# Mutating a minibinder against the chemotaxis protein CheW

The target is CheW from a Leptospiraceae bacterium, possibly a single domain of it. CheW proteins couple chemoreceptors to the kinase CheA.

Target sequence: MTRSQYLTFHLGSEDYGIEILNVKEIIQYSGVTNVPRTPDYVLGVINLRGNVVPVLDLLNLFGEDHIRQTKRTCIIIVEIEDAGEAMQAGLIVDEVDEVIGLGPDEIEKAPSFGSGTRTRFIKAMGKLGERFIILLDLTRIIAPDELHVFKDEGGGD

The starting binder has 66 residues: MKIKRYEKDGLLFTLYIYDDGTVEVVINENHRIRMDFKNEEEEGEERAAKILGFPEDAEEIEEEEQ

Backbone model:
């Protein structure tokens, strides 16, 4: 009887959710620093209290146009642990909604078939009343290999 | 700084509300989320409460100052 907590948000025409345990910070969007030679879905980086954190444009990652920023635009800072190392990224979203709890009977595993770039980042589908919430797989979104593209070719050896 | 505690859906939320409008939320004493909405339109506590799903008259179980 374990309910999991999800932070929901609006992005494009859909509602999405991520596990609250991976959320570290929510901040108002106020710009990013552009970094050359990164994939289009990397909007840029921010300085989060001395740490450089890449900000990802999920709409672009899903194969759509870039997010359009408004006064409600936020960055959700997420963190996952991979092999004992913490990996952080920011997700730019249209608007943060709310924290909800979903039980096992309100969560359906996403189909493993289908087309489109987005489906490989979907962990499951949540249903809360009449709402459908696309539950994202953060590990696939911020996998270490994709984050290596932010690495500058510094002069360091 | 204010400390407020809420119960919702069997979870304990402890909010640390700082003078600069920053809010830190601790869920069940083991997960911490920082919320920083430094803009002019809403108090950080009010915004955090909306995101966490607290009605204004929700079950506040403790309040401390400092």

The site centres on CheW's strand from Lys24 to Gln28, which pairs with the binder's fourth strand. CheW Ile20 and Leu21 lie nearby in a helix, while Val96 and Val99 meet the binder's helix.

Every structure and outcome here is a computational prediction, not a measurement. Each design is made from the template, the best design so far, and compared with it. Mutations are always in the binder, and target residues are marked CheW.

## Lys8 to Ile, Arg34 to Asn, Asp36 to Phe

What happens when three charged strand residues become neutral?

Prediction: The design scores far below the starting template. Positions 34 and 36 keep their backbone hydrogen bonds, and Phe36 adds contacts with CheW Ile27 and Gln28, while Ile8 loses a faint contact with CheW Val99. This hardly explains the drop.

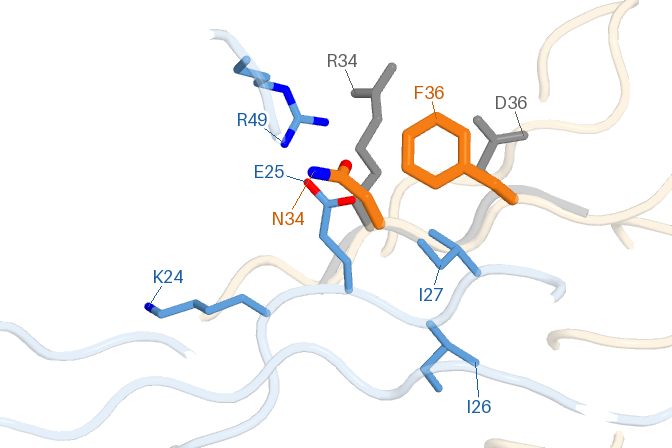
Arg34 to Asn and Asp36 to Phe near CheW Lys24 to Ile27, with old side chains gray, new ones orange and target residues blue. Only one of the repeated predictions is pictured each time, with dashes for its possible hydrogen bonds; a bond that most other predictions lack is treated as absent in the text.

## Met35 to Ile, Leu52 to Phe, Gln66 to Arg

How do two hydrophobic swaps and a terminal charge fare?

Prediction: The combination is advantageous and becomes the template. Phe52 rests against CheW Val99, which leucine only grazed, and binder Phe37 gains CheW Ile27 and Cys74. Ile35 has less contact with CheW Ile26, and Arg66 has no lasting target contact. Better hydrophobic coverage may help, though no mutation is isolated.

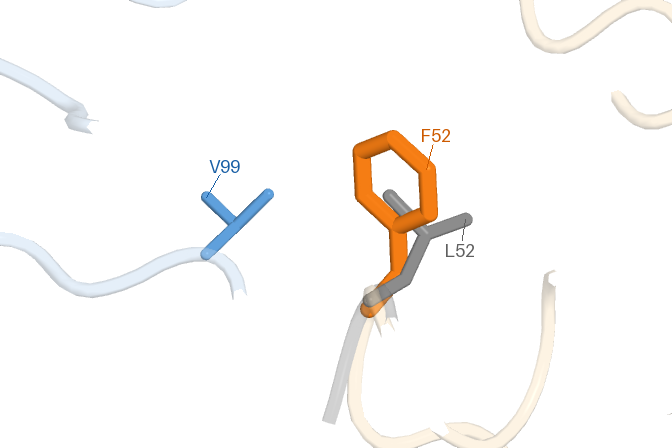
Leu52 to Phe beside CheW Val99.

## Arg34 to Tyr, Ile35 to Leu, Glu40 to His

What follows from altering the pairing strand and the next loop?

Prediction: This design scores below the template. Leu35 sits more closely against CheW Ile26 and His40 brushes CheW Gln28, but Tyr34 cannot form arginine's salt bridge to CheW Glu25, a plausible cost.

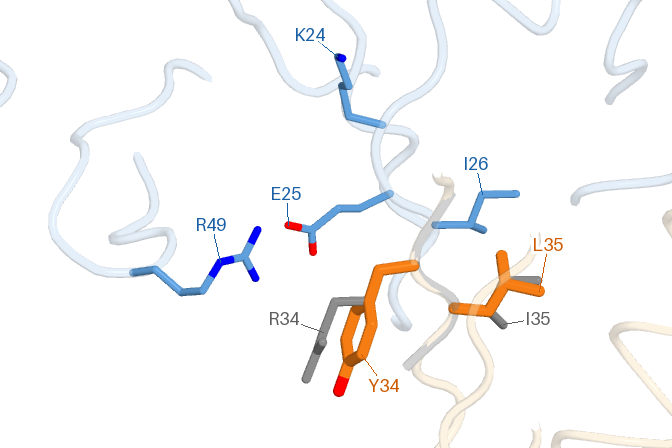
Arg34 to Tyr and Ile35 to Leu near CheW Lys24, Glu25, Ile26 and Arg49.

## Glu40 to Phe, Arg47 to Met, Phe52 to Gln

What if one loop residue and two helix residues change polarity?

Prediction: The set is severely damaging, and the binder cannot be placed reliably. In the template, Arg47 hydrogen-bonds to the backbone of CheW Val96 and Phe52 covers CheW Val99. Losing these may contribute.

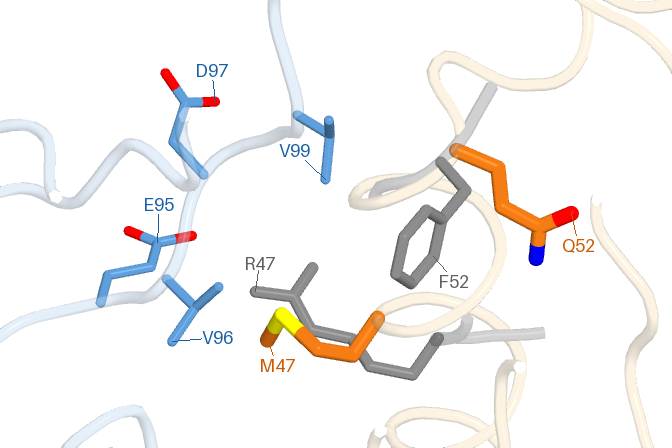
Arg47 to Met and Phe52 to Gln near CheW Glu95, Val96, Asp97 and Val99.

## Arg32 to Lys, Phe37 to Leu, Phe52 to His

How does the binder respond to replacing two phenylalanines and an arginine?

Prediction: It scores far below the template. Leu37 reaches CheW Ile27 and Gln28 but leaves CheW Ile26 and Cys74, and the more polar His52 releases CheW Val99. Lys32 remains peripheral, so lost hydrophobic packing is the likelier cause.

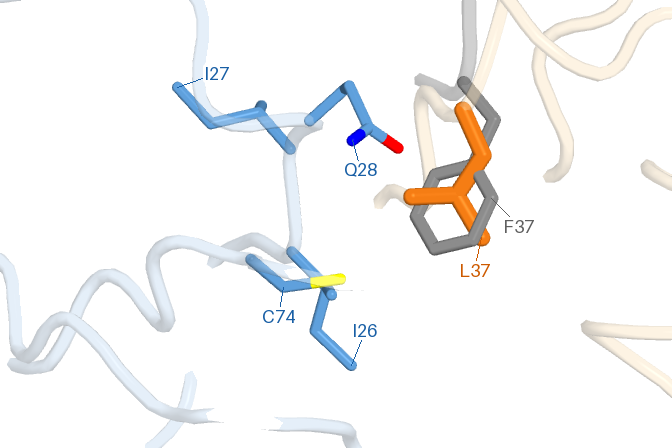
Phe37 to Leu near CheW Ile26, Ile27, Gln28 and Cys74.

## Ile33 to Val, Asp36 to Arg, Phe52 to Met

What does a charge reversal do alongside two hydrophobic swaps?

Prediction: Together they are damaging. Arg36 turns a like-charge pairing with CheW Glu25 into a salt bridge, but approaches the positive CheW Arg49. Val33 and Met52 keep their predecessors' partners. Repulsion could offset the bridge, though the cause is uncertain.

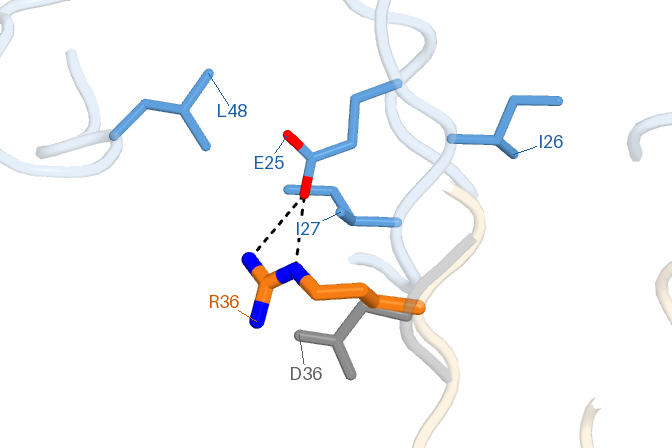
Asp36 to Arg near CheW Glu25, Ile26, Ile27 and Leu48.

## Lys38 to Asp

What about reversing a charge just past the pairing strand?

Prediction: The design falls below the template. Either residue only skims CheW Gln28, but binder Phe37 loses CheW Ile27 and binder Arg47 loses its hydrogen bond to CheW Val96. The effect may be indirect.

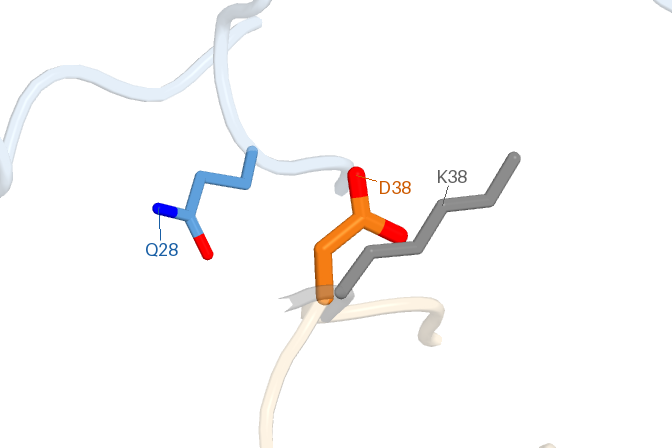
Lys38 to Asp beside CheW Gln28.

## Ile27 to Lys, Ile35 to Tyr, Phe37 to Gln

What happens when three hydrophobic interface residues gain polar groups?

Prediction: The result scores far below the template, with no dependable binding geometry. The original side chains meet CheW Ile20, Ile26, Ile27 and Cys74, a nonpolar surface that probably suits the replacements poorly.

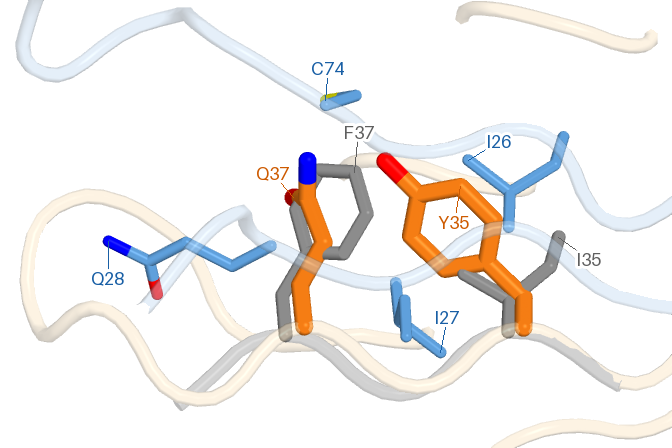
Phe37 to Gln and Ile35 to Tyr near CheW Ile26, Ile27, Gln28 and Cys74.

## Phe54 to Lys

How does a charge fare in the loop after the binder's helix?

Prediction: It is strongly damaging. Neither side chain holds a target contact, and new hydrogen bonds elsewhere do not explain the loss. Phe54 may support the binder's own fold.

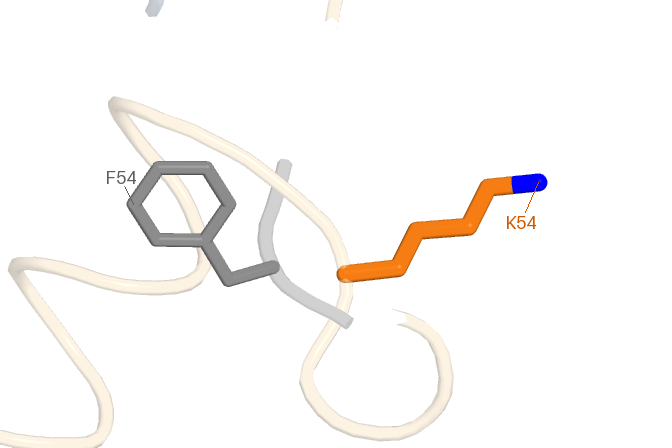
Phe54 to Lys, with no target residue close enough to draw.

## Phe13 to Trp, Glu40 to Asp, Glu46 to Lys

What comes of a larger ring in the second strand, plus two changes away from the target?

Prediction: The design scores above the template and replaces it. Trp13 reaches CheW Gln5 and Val99, where phenylalanine had no steady contact. Binder Asp9 gains a salt bridge to CheW Arg3 and a hydrogen bond to CheW Gln5. This wider interface may outweigh contacts lost by binder Phe37 and Arg47, but Asp40 and Lys46 could also contribute.

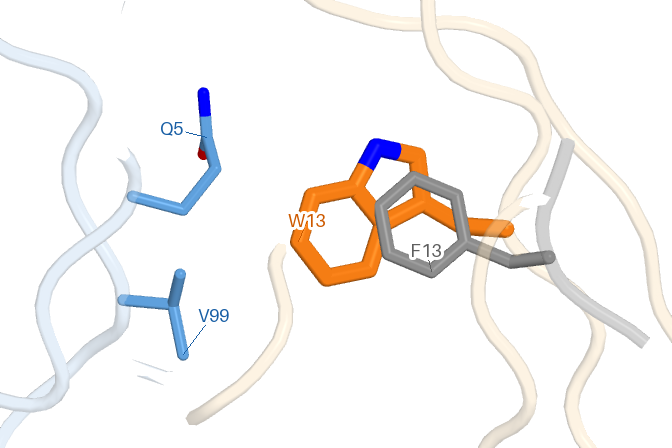
Phe13 to Trp near CheW Gln5 and Val99.

## Phe54 to Lys, with Trp13 present

How does this loop mutation behave in the current template?

Prediction: Again it is damaging. Position 54 still has no target partner, and neighbouring binder Phe52 loses contact with CheW Ile26, consistent with an indirect structural role.

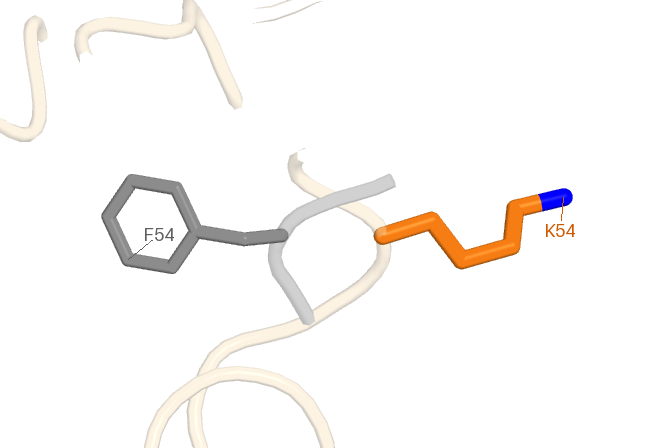
Phe54 to Lys, with no target residue in drawing range.

## Ile27 to Gly

What does removing a side chain from the third strand do?

Prediction: This design ranks below the template. Glycine gives up the packing against CheW Ile20, and binder Asp9 loses CheW Arg3 and Gln5. The isoleucine may help seat the whole sheet.

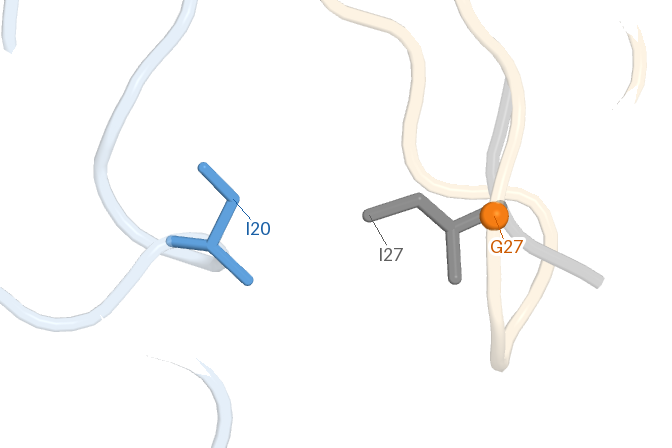
Ile27 to Gly beside CheW Ile20.

## Asn39 to Leu

What if a polar loop residue becomes hydrophobic?

Prediction: The mutation is advantageous and is carried forward. Asparagine's hydrogen bond to CheW Gln28 disappears, and leucine finds no steady partner. The contacts leave the gain unexplained.

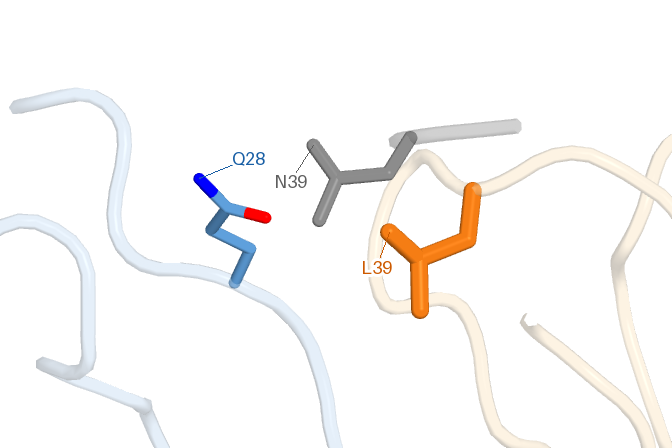
Asn39 to Leu near CheW Gln28.

## Gly53 to Ser

What does a small side chain do just after the helix?

Prediction: It is tolerated, scoring about level with the template, which stays. Serine adds only glancing contact with CheW Glu98 and Val99.

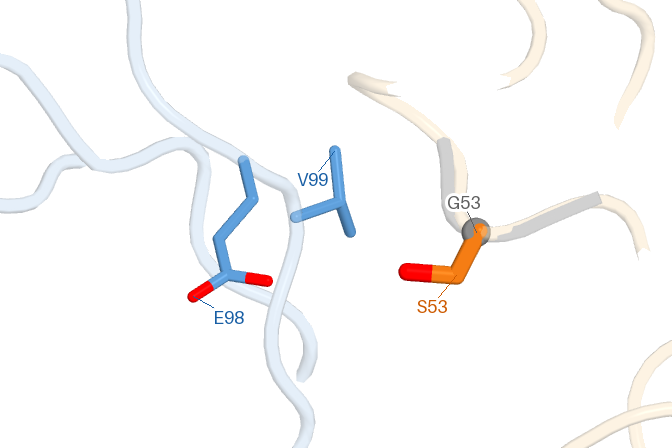
Gly53 to Ser near CheW Glu98 and Val99.

## Ile17 to Val, Phe54 to Lys, Asp57 to Glu

How do three mutations outside the interface fare?

Prediction: The design scores below the template. None makes a lasting target contact, yet binder Asp9 packs less against CheW Arg3 and Gln5. Lys54 is the main suspect, given its effect alone.

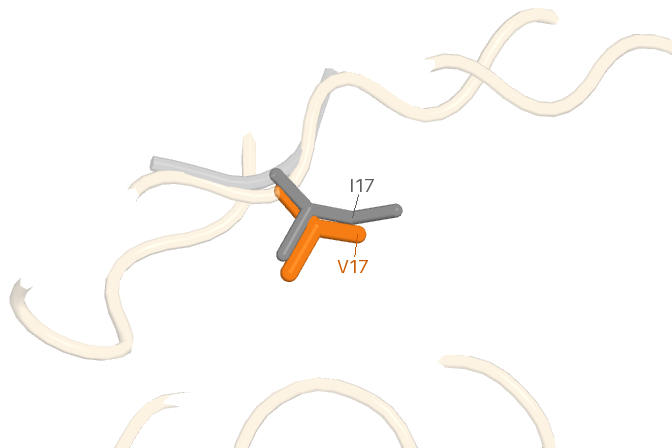
Ile17 to Val, with no target residue near enough to draw.

## Asp36 to Tyr

What happens with an aromatic ring on the pairing strand?

Prediction: This mutation is severely damaging. The backbone hydrogen bonds to CheW Ile26 and Gln28 persist, so contacts do not explain it. Since Phe36 and Arg36 also appear in lower-scoring designs, bulk may be unwelcome here.

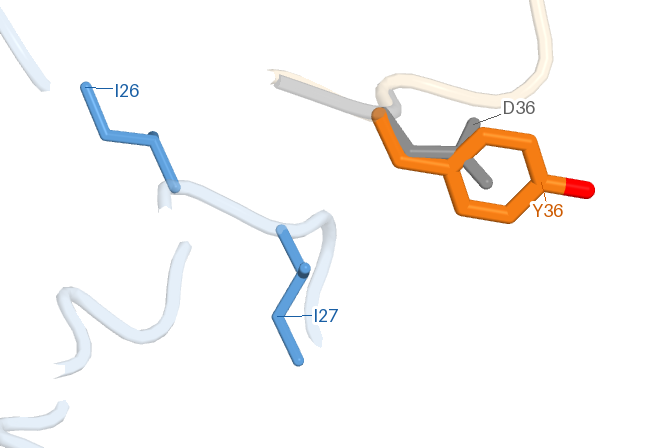
Asp36 to Tyr near CheW Ile26 and Ile27.

## Ile27 to Leu, Lys38 to Gln, Phe52 to Tyr

What do three fairly conservative swaps do?

Prediction: They put the design far below the template. Tyr52 keeps CheW Val99 and adds CheW Ile20, but Leu27 loses that isoleucine, Gln38 loosens from CheW Gln28, and binder Asp9 loses its partners. Shape may matter at position 27 as well as hydrophobicity.

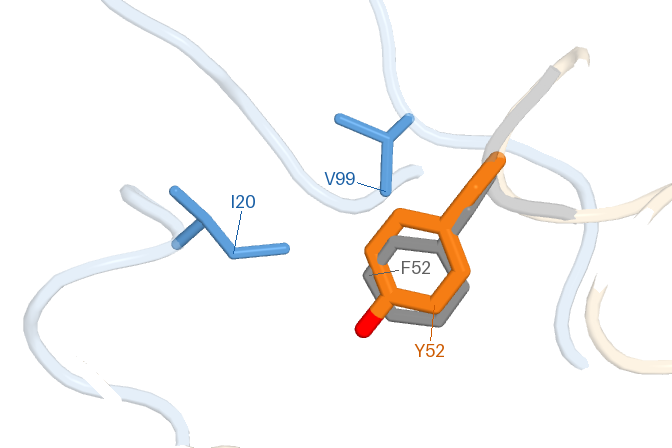
Phe52 to Tyr near CheW Ile20 and Val99.

## Ile27 to Val, His31 to Asp, Arg47 to Met

What follows from shortening two strand residues and neutralising a helix residue?

Prediction: The combination is heavily damaging. Val27 misses CheW Ile20, and Met47 has no steady partner. Asp31 still meets CheW Leu21 but loses histidine's hydrogen bonds to the backbone of CheW Ile20 and Val23, probably because aspartate cannot donate them.

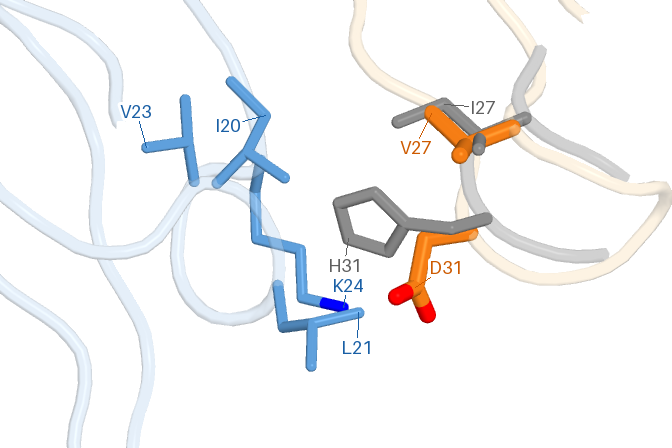
His31 to Asp and Ile27 to Val near CheW Ile20, Leu21, Val23 and Lys24.

## Arg47 to Lys

How does a different positive residue fare in the helix?

Prediction: The swap is tolerated, with no clear change, and the template stays. Lysine drops only faint contacts with CheW Arg72, Cys74 and Glu95, which appear dispensable.

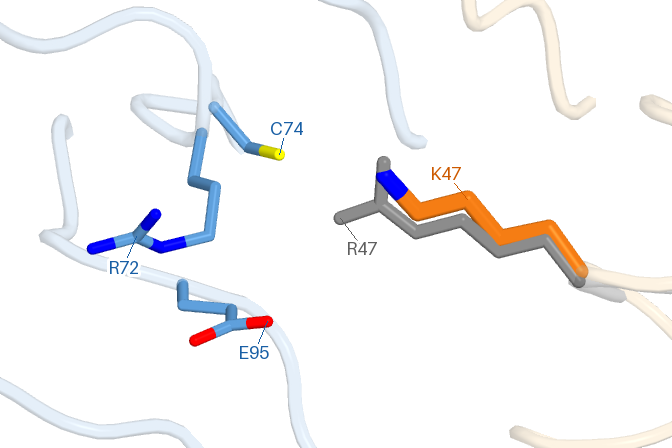
Arg47 to Lys near CheW Arg72, Cys74 and Glu95.

## The final design

The best design carries Phe13 to Trp, Met35 to Ile, Asn39 to Leu, Glu40 to Asp, Glu46 to Lys, Leu52 to Phe and Gln66 to Arg. It scores far above the start, with a confidently predicted interface.

Final sequence: MKIKRYEKDGLLWTLYIYDDGTVEVVINENHRIRIDFKLDEEEGEKRAAKIFGFPEDAEEIEEEER

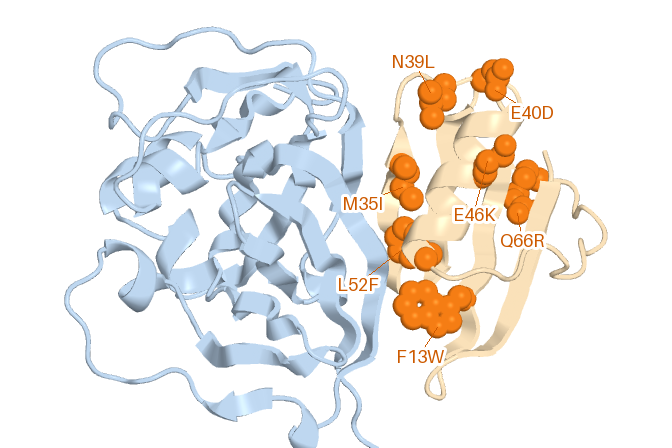
The final complex, with CheW pale blue, the binder pale orange and side chains that differ from the start as orange spheres.

## What does CheW want from a binder?

The predictions favor backbone pairing of binder positions 34 and 36 with CheW Lys24, Ile26 and Gln28, and of Ile51 with CheW Val99. Hydrophobic side chains surround this pairing: Ile27 and Ile33 on CheW Ile20, Ile35 and Phe37 on CheW Ile26, and Trp13 and Phe52 on CheW Val99.

The favored polar contacts are a hydrogen-bond donor, His31, for the backbone of CheW Ile20 and Val23, a positive Arg34 for CheW Glu25, and a negative Asp9 for CheW Arg3. Many of these preferences rest on grouped mutations.

Single mutations argue against tyrosine at 36, glycine at 27, aspartate at 38 and lysine at 54, and they favor leucine over asparagine at 39. Grouped ones also caution against polar replacements at 37 and 52.